# Side-chain changes in a minibinder against a twin-arginine translocation pathway signal protein

The target was the twin-arginine translocation pathway signal protein from Alphaproteobacteria, possibly one domain of it: MIFDRRSVLFGTAACGMAQLFPAAAWAAIPERRLAFRNLHNSEHIDICYFSGGRFRRDGIAELNHFMRDWRTGETIRMDTSLLDALVHLQAATGADKRAYFTLISGYRSPRTNGRLHRSSSGVASKSQHMLGKAVDIRLKNVRLANLHKAALSLRAGGVGYYPQSNFVHVDTGRVRHW

The starting binder was a 70-residue miniprotein: METLSQRIEKIIKELYKLKRFIEKRIAAGEGDSEVLQKIVTKVYVMIDSAIGALYKAEDEEKKENGEENQ

Folding the sequences together gives this model.
């Protein structure tokens, strides 16, 4: 029998046996696509931002524009690690290739973040949204609790759970949750 | 002497109160939470639109006060 090897794949890690994705899993995604609908202005996007072993400048530019602070029109360079985390998040939920995120919030300019901080508990004065490192989202046809659980499993950054307003916050800052 | 931006901000505050009111009902397990979530979503969109209007009013008031160029 050719499968007489020990199960050594997951027994060698010393620090927790969480389901870590191997680095090769990232390299095995030759075309990375994201689809969104914006909650606030009905815009939508479905675009490839990584192919041929490279980030695509036009795809990245379109995503930066889509995720802009729509209130001021200001853009930022969105963190590509965040974009990759969202591709993995979608895969971790088992959502189909036709799934799309609803974007509740992307980039928040300092003007917008400062106003939200003054008028709402739970908006930090130094939000990862101000750095282009966060989104508030839900995923079409995926229960919010399942999206939340999948986001926690990624350990890509911060995860916030807002079931009453029906979204999950995901960022690429320090790993934490609330 | 209330400015336009001050009037819009009062409306935004009332919309946040409405949002919290609805969220409390959802958290209390009211039976039609799907309908309440749709309403919360619409209130959230109203707030964001009002913030856009607030920014336009603030910017216009700044120009009227001569804060741009002296």
């Amino acid at each position: 029998m050719i499968f007489d090897r020990r199960s050594v794949l997951f027994g060698t890690a010393a620090c927790g046996m969480a389901q870590l994705f191997p680095a090769a899993a990232w390299a095995a995604i030759p075309e990375r696509r994201l689809a969104f609908r914006n909650l606030h202005n009905s815009e939508h996007i479905d675009i490839c931002y990584f192919s041929g072993g490279r980030f695509r400048r036009d795809g990245i530019a379109e995503l930066n524009h889509f995720m802009r602070d729509w209130r001021t029109g200001e853009t930022i360079r969105m963190d590509t690690s965040l974009l990759d985390a969202l591709v993995h998040l979608q895969a971790a939920t088992g959502a189909d290739k036709r799934a799309y995120f609803t974007l509740i919030s992307g980039y928040r300019s300092p003007r917008t973040n400062g106003r939200l901080h003054r008028s709402s508990s739970g908006v930090a004065s130094k939000s990862q949204h101000m750095l282009g490192k966060a989104v508030d989202i839900r995923l079409k046809n995926v229960r919010l609790a399942n999206l939340h659980k999948a986001a926690l499993s990624l350990r890509a950054g911060g995860v916030g759970y807002y079931p009453q307003s029906n979204f999950v916050h995901v960022d690429t800052g320090r790993v934490r949750h609330w | 002497m209330e400015t336009l931006s001050q009037r819009i901000e009062k409306i935004i505050k009332e919309l946040y109160k409405l949002k919290r009111f609805i969220e409390k009902r959802i958290a209390a397990g009211e039976g039609d939470s799907e309908v309440l979530q749709k309403i919360v979503t619409k209130v959230y969109v109203m707030i964001d639109s009002a913030i856009g209007a607030l920014y336009k009013a603030e910017d216009e008031e700044k120009k009227e006060n001569g804060e741009e160029n002296q």

The site on the target had a strongly basic side, formed by R71 in a loop and by R111, R115 and R118 in a helical stretch. Elsewhere it offered the nonpolar side chains of L39, I104 and F167, along with H40 and a mostly polar segment running from P163 to N166.

The binder met this surface with two helices. Helix 2 supplied most of the contacts, from Q37 beside target P163 to D59 beside target R111. Helix 1 reached target R115 with E9, S119 with Y16, and Q164 and S165 with E23. All structures and binding outcomes described here were computed, and none was measured.

## 1. Q37Y/D48M

The paired change Q37Y/D48M was predicted to impair binding severely relative to the starting design. On helix 2, Q37 had hydrogen-bonded to the backbone of target P163 and rested against N166. Binder D48 had hydrogen-bonded to target H40, touched W70 and formed a salt bridge with R71. The variant could not be placed reliably on the target. Methionine cannot replace that salt bridge, but this design did not separate the costs of the two changes.

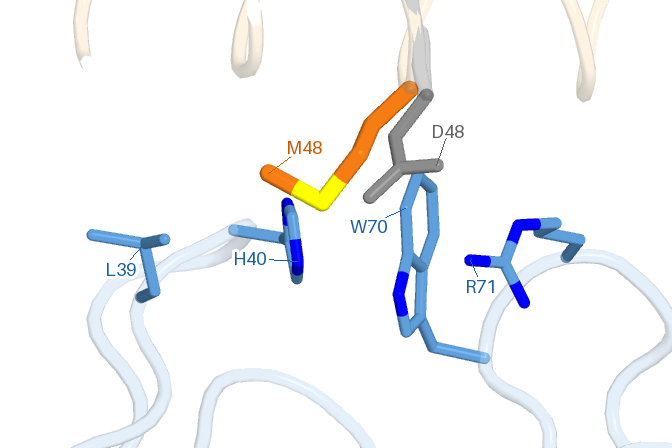
D48M overlaid on the earlier pose, with the old side chain in gray, the new one in orange and target L39, H40, W70 and R71 in blue. Here and below, any dashes link polar atoms that lie close in one sampled model; a bond that most other predictions lack is treated as absent in the text.

## 2. Y44W/D59W

With Y44W/D59W, both on helix 2, predicted affinity was far lower than for the start. Binder Y44 had lain against target H40 and I104, while D59 had paired with target R111. No dependable binding mode emerged. Crowding at position 44, the missing charge at 59, or both could have been responsible.

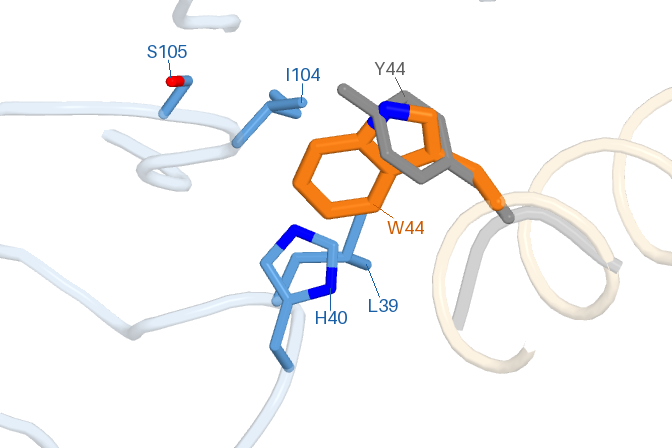
Y44W laid onto the earlier pose, beside target L39, H40, I104 and S105.

## 3. Q37F

Q37F alone ranked far worse than the starting design. Phenylalanine cannot make glutamine's hydrogen bond to the backbone of target P163, and the predicted complex was too uncertain to show what it did instead. Both designs with a ring at position 37 had now fared badly, suggesting that rigid bulk fitted poorly beside this target loop.

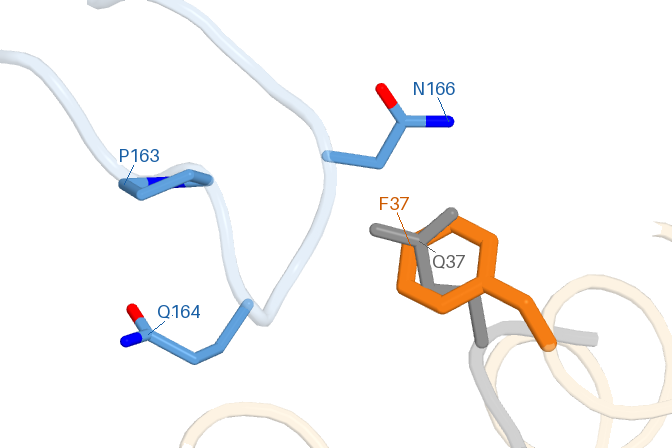
Q37F superimposed on the earlier pose, with target P163, Q164 and N166.

## 4. K19Y

The modelled interaction became much weaker with K19Y, on helix 1. The lysine had only grazed target S165, so its contacts did little to explain so large an effect. The tyrosine variant had no well-defined position on the target, which left the cause open.

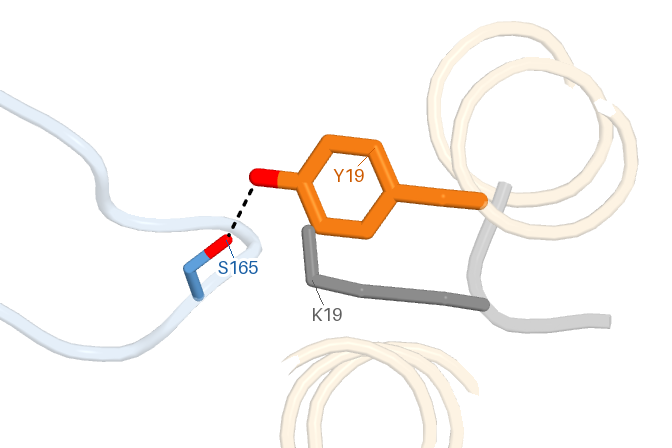
K19Y shown with target S165.

## 5. A27T

Predicted affinity decreased with A27T. This helix 1 alanine had made only glancing contact with target Q164, and the variant gave no trustworthy pose. Threonine is larger, branches close to the backbone and favors helices less than alanine, so either local fit or helix stability may have suffered.

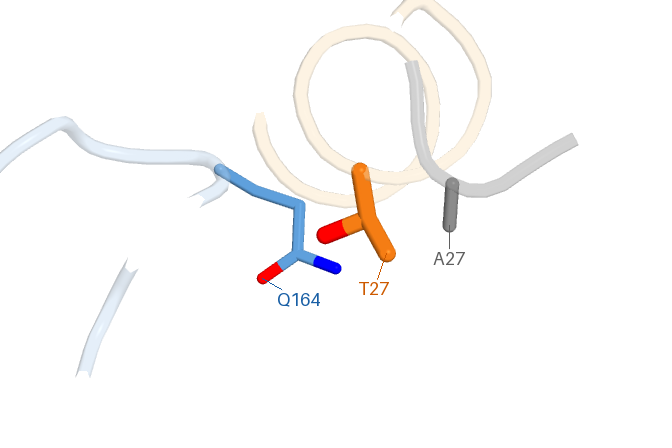
A27T mapped onto the earlier pose, next to target Q164.

## 6. T41W/E58Y

T41W/E58Y ranked far worse, leaving the start as the best design so far. On helix 2, T41 had sat against target L39, and E58 had formed salt bridges with target R111 and R115. The new side chains could not be located with confidence. The design added bulk at one position and removed a complementary charge at the other, and either might have accounted for the loss.

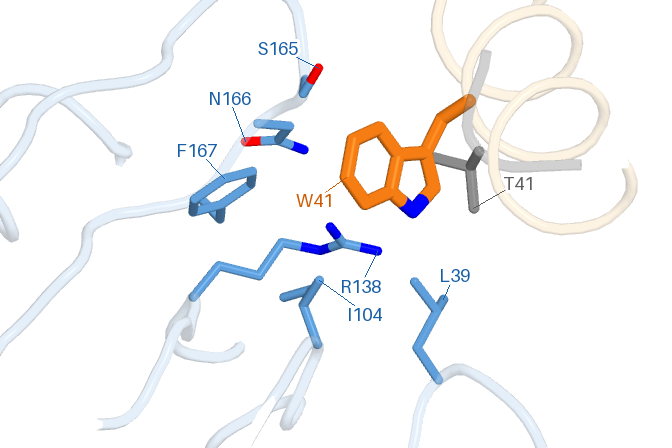
T41W overlaid on the earlier pose, among target L39, I104, R138, S165, N166 and F167.

## 7. Y55F

Y55F was predicted to improve binding and was carried forward. The helix 2 tyrosine had packed against target R71, T72 and R111 and hydrogen-bonded to T112. Phenylalanine gave up the bonds to T112 but kept that packing and a backbone hydrogen bond to R111, and it also lay against T112 and R115. Elsewhere, binder Y16 gained contact with target S120, and binder I51 with target L116.

The ring therefore seemed more useful than its hydroxyl. Arginines have long aliphatic stems and flat ends, so even a highly charged patch can offer good packing to an aromatic group.

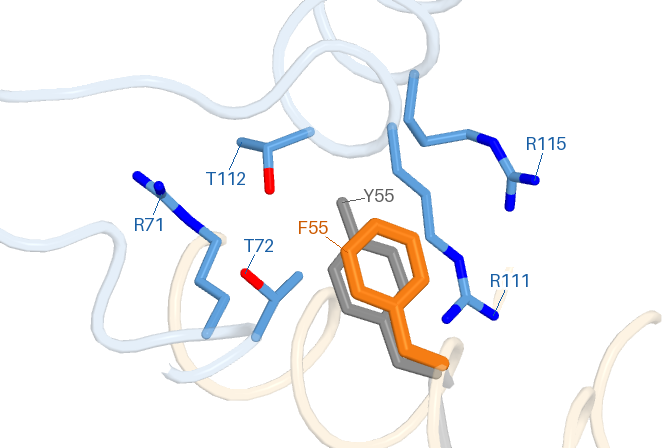
Y55F among target R71, T72, R111, T112 and R115.

## 8. T41M

Adding T41M to the Y55F design left predicted affinity about the same, and threonine was retained. Methionine preserved the contact with target L39 and extended to S165, while binder K62 came close to the like-charged target R111. Extra packing and repulsion may have offset each other, or both may have mattered little.

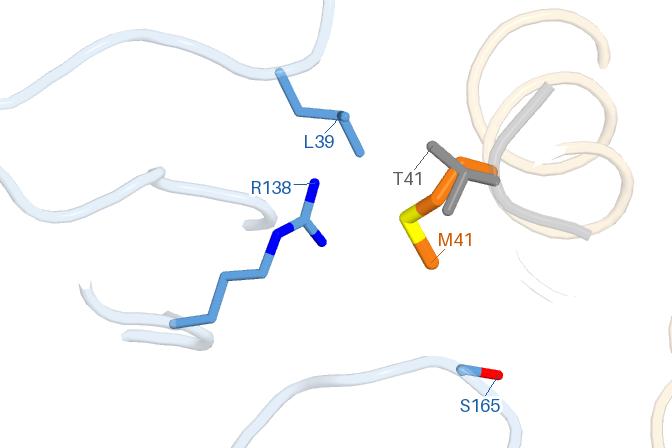
T41M with target L39, R138 and S165.

## 9. E23N

E23N weakened the modelled interaction relative to the Y55F design. From helix 1, glutamate had lain along target Q164 and hydrogen-bonded to S165, whereas the shorter asparagine scarcely reached Q164. Binder A27 also lost contact with target Q164, V40 with target S165, and Q37 its bond to the target P163 backbone. Glutamate's reach probably helped seat this loop against both binder helices.

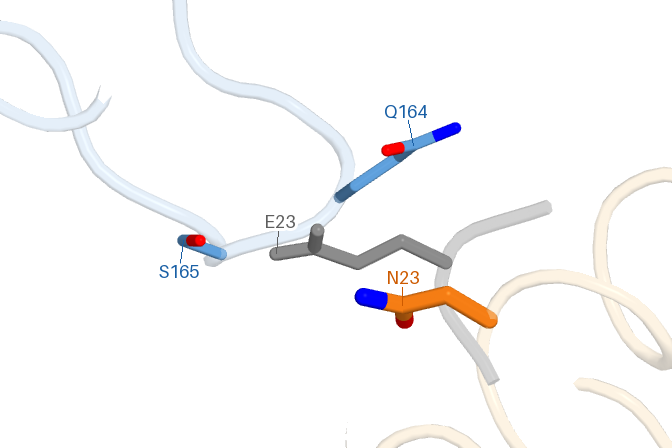
E23N beside target Q164 and S165.

## 10. F55E

Predicted affinity decreased sharply with F55E. The phenyl ring had been surrounded by target R71, T72, R111, T112 and R115, and without it no reliable complex was obtained. An acid might seem a natural partner for those arginines, but both tyrosine and phenylalanine had ranked far better. Position 55 apparently needed a broad packing surface more than a complementary charge.

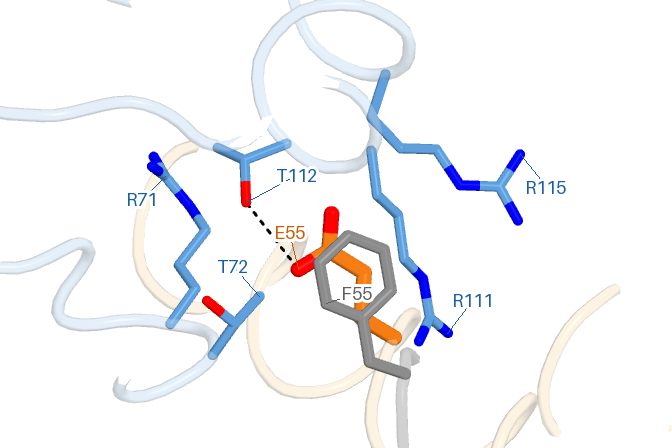
F55E shown with target R71, T72, R111, T112 and R115.

## 11. D59Y

D59Y ranked worse than the best design so far, which still carried only Y55F. Aspartate had formed a salt bridge with target R111, while tyrosine found no stable partner on the target. The likely cost was an ion pair lost with nothing in return, which may also have contributed to the result for Y44W/D59W.

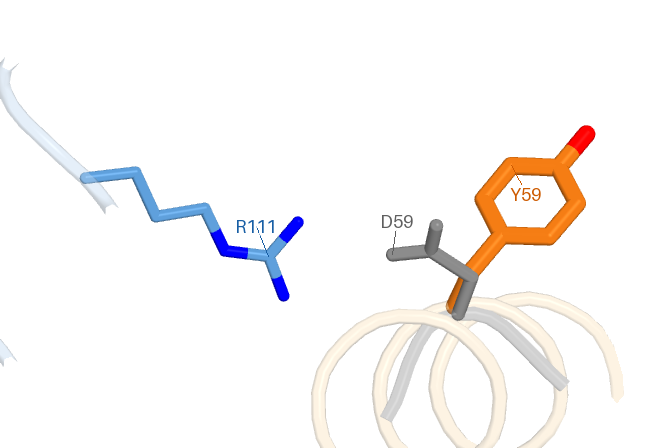
D59Y shown with target R111.

## 12. Y44M

With Y44M the modelled interaction became much stronger, making Y44M/Y55F the best design so far. Tyrosine had touched target H40 and I104. Methionine left H40, stayed against I104 and reached S165 and F167, while binder K19 gained a hydrogen bond to target S165.

A flexible, nonpolar chain plausibly followed the surface of target I104 and F167 more closely than a rigid ring could. The earlier tryptophan design agreed with that reading, although its second change prevented a direct comparison.

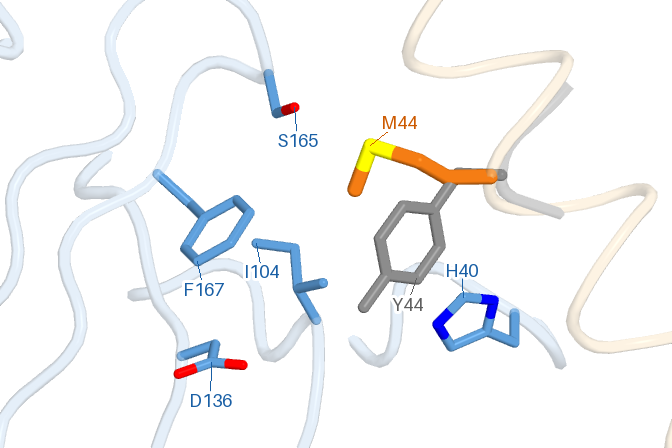
Y44M among target H40, I104, D136, S165 and F167.

## 13. T41Y

On the Y44M/Y55F background, T41Y was predicted to impair binding greatly. Tyrosine kept threonine's contact with target L39, added packing against R138 and N166, and hydrogen-bonded to R138 and the N166 backbone. These gains did not explain the outcome, though binder M44 did lose its contact with target S165. A bulky ring may have disturbed the neighboring fit, consistent with the poor showing of the T41W pair and the tolerance for flexible methionine.

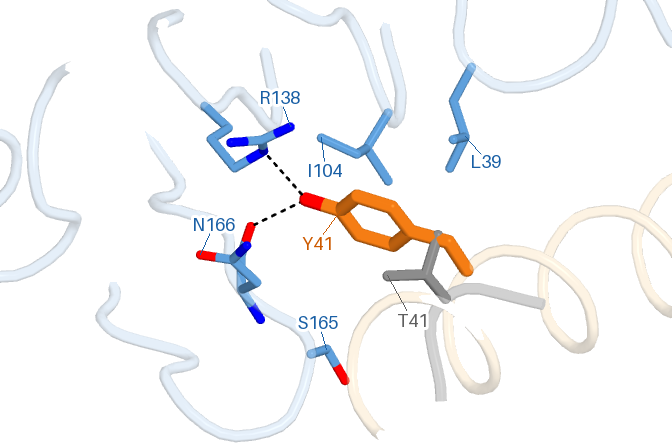
T41Y with target L39, I104, R138, S165 and N166.

## 14. E9D/Y16F

Predicted affinity increased with E9D/Y16F, and both helix 1 changes were kept. E9 had paired with target R115, whereas D9 formed salt bridges with both R115 and R118. F16 remained against target S119 but no longer touched S120. Binder I12 and I51 picked up packing against target R115, and binder R20 hydrogen-bonded to the backbone of target S119, while binder E58 lost its bridge to R115.

The binder seemed to settle more favorably against this target helix, but neither change was tested alone, so the gain belonged to the pair.

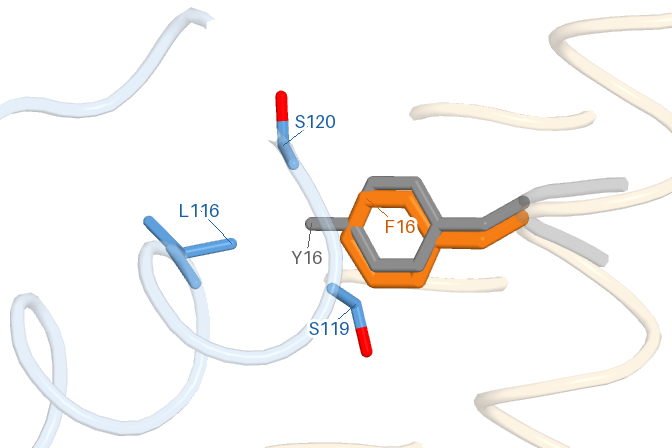
Y16F beside target L116, S119 and S120.

## 15. Q37L

Q37L ranked about level with the best design so far and was not carried forward. Leucine traded glutamine's hydrogen bond to target P163 and its contact with N166 for packing against Q164. Binder V40 lost contact with target S165, and M44 with target I104. The hydrogen bond thus appeared dispensable, at least on this background, pointing to size or shape as the likelier problem with the earlier rings at position 37.

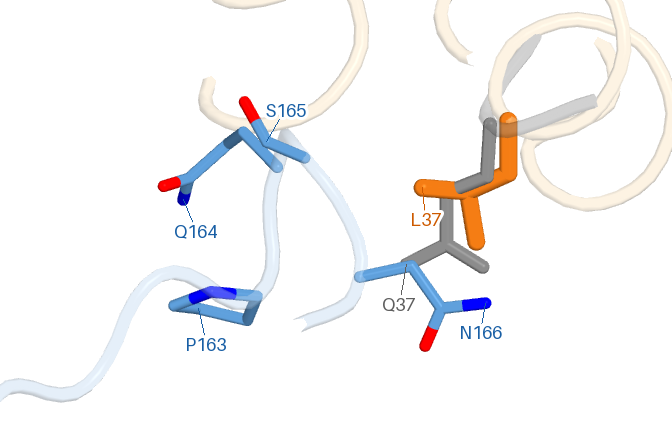
Q37L with target P163, Q164, S165 and N166.

## The best design overall

The best design carried E9D/Y16F/Y44M/Y55F. It ranked far better than the start, and its interface was predicted with confidence.

Its sequence was: METLSQRIDKIIKELFKLKRFIEKRIAAGEGDSEVLQKIVTKVMVMIDSAIGALFKAEDEEKKENGEENQ

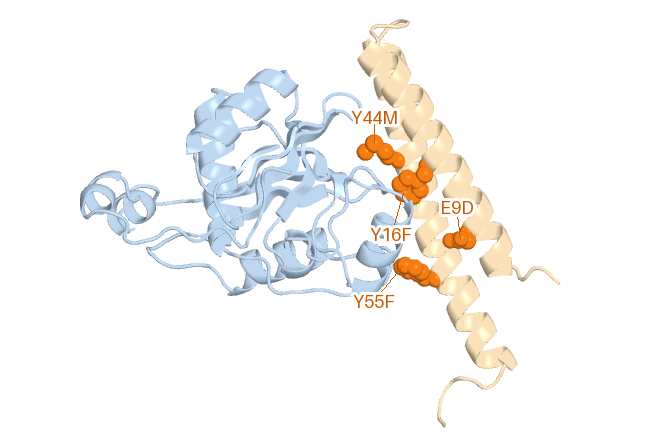
The whole final complex, with the target in pale blue, the binder in pale orange and the side chains changed by E9D/Y16F/Y44M/Y55F as orange spheres.

## What this target wants from a binder

The predictions favored two differently shaped nonpolar side chains on helix 2: a flexible methionine at 44 against target I104 and F167, and a phenylalanine at 55 against target T72, R111 and T112. Binder I51 and L54 added packing along target R115.

Acids complemented the basic side of the site, with binder D48 facing target R71, and E58 and D59 facing target R111. Of these, only D59 was tested alone. On helix 1, the predictions favored D9 and F16 together, facing the target stretch from R115 to S119. Beside target Q164 and S165, they preferred lysine at 19, the long glutamate at 23 and the small alanine at 27 over the alternatives tried.

By the same predictions, the things to avoid were aromatic rings at binder positions 19, 37, 41, 44 and 59, and an acid at 55. Leucine at 37 and methionine at 41 were tolerated but brought no predicted gain.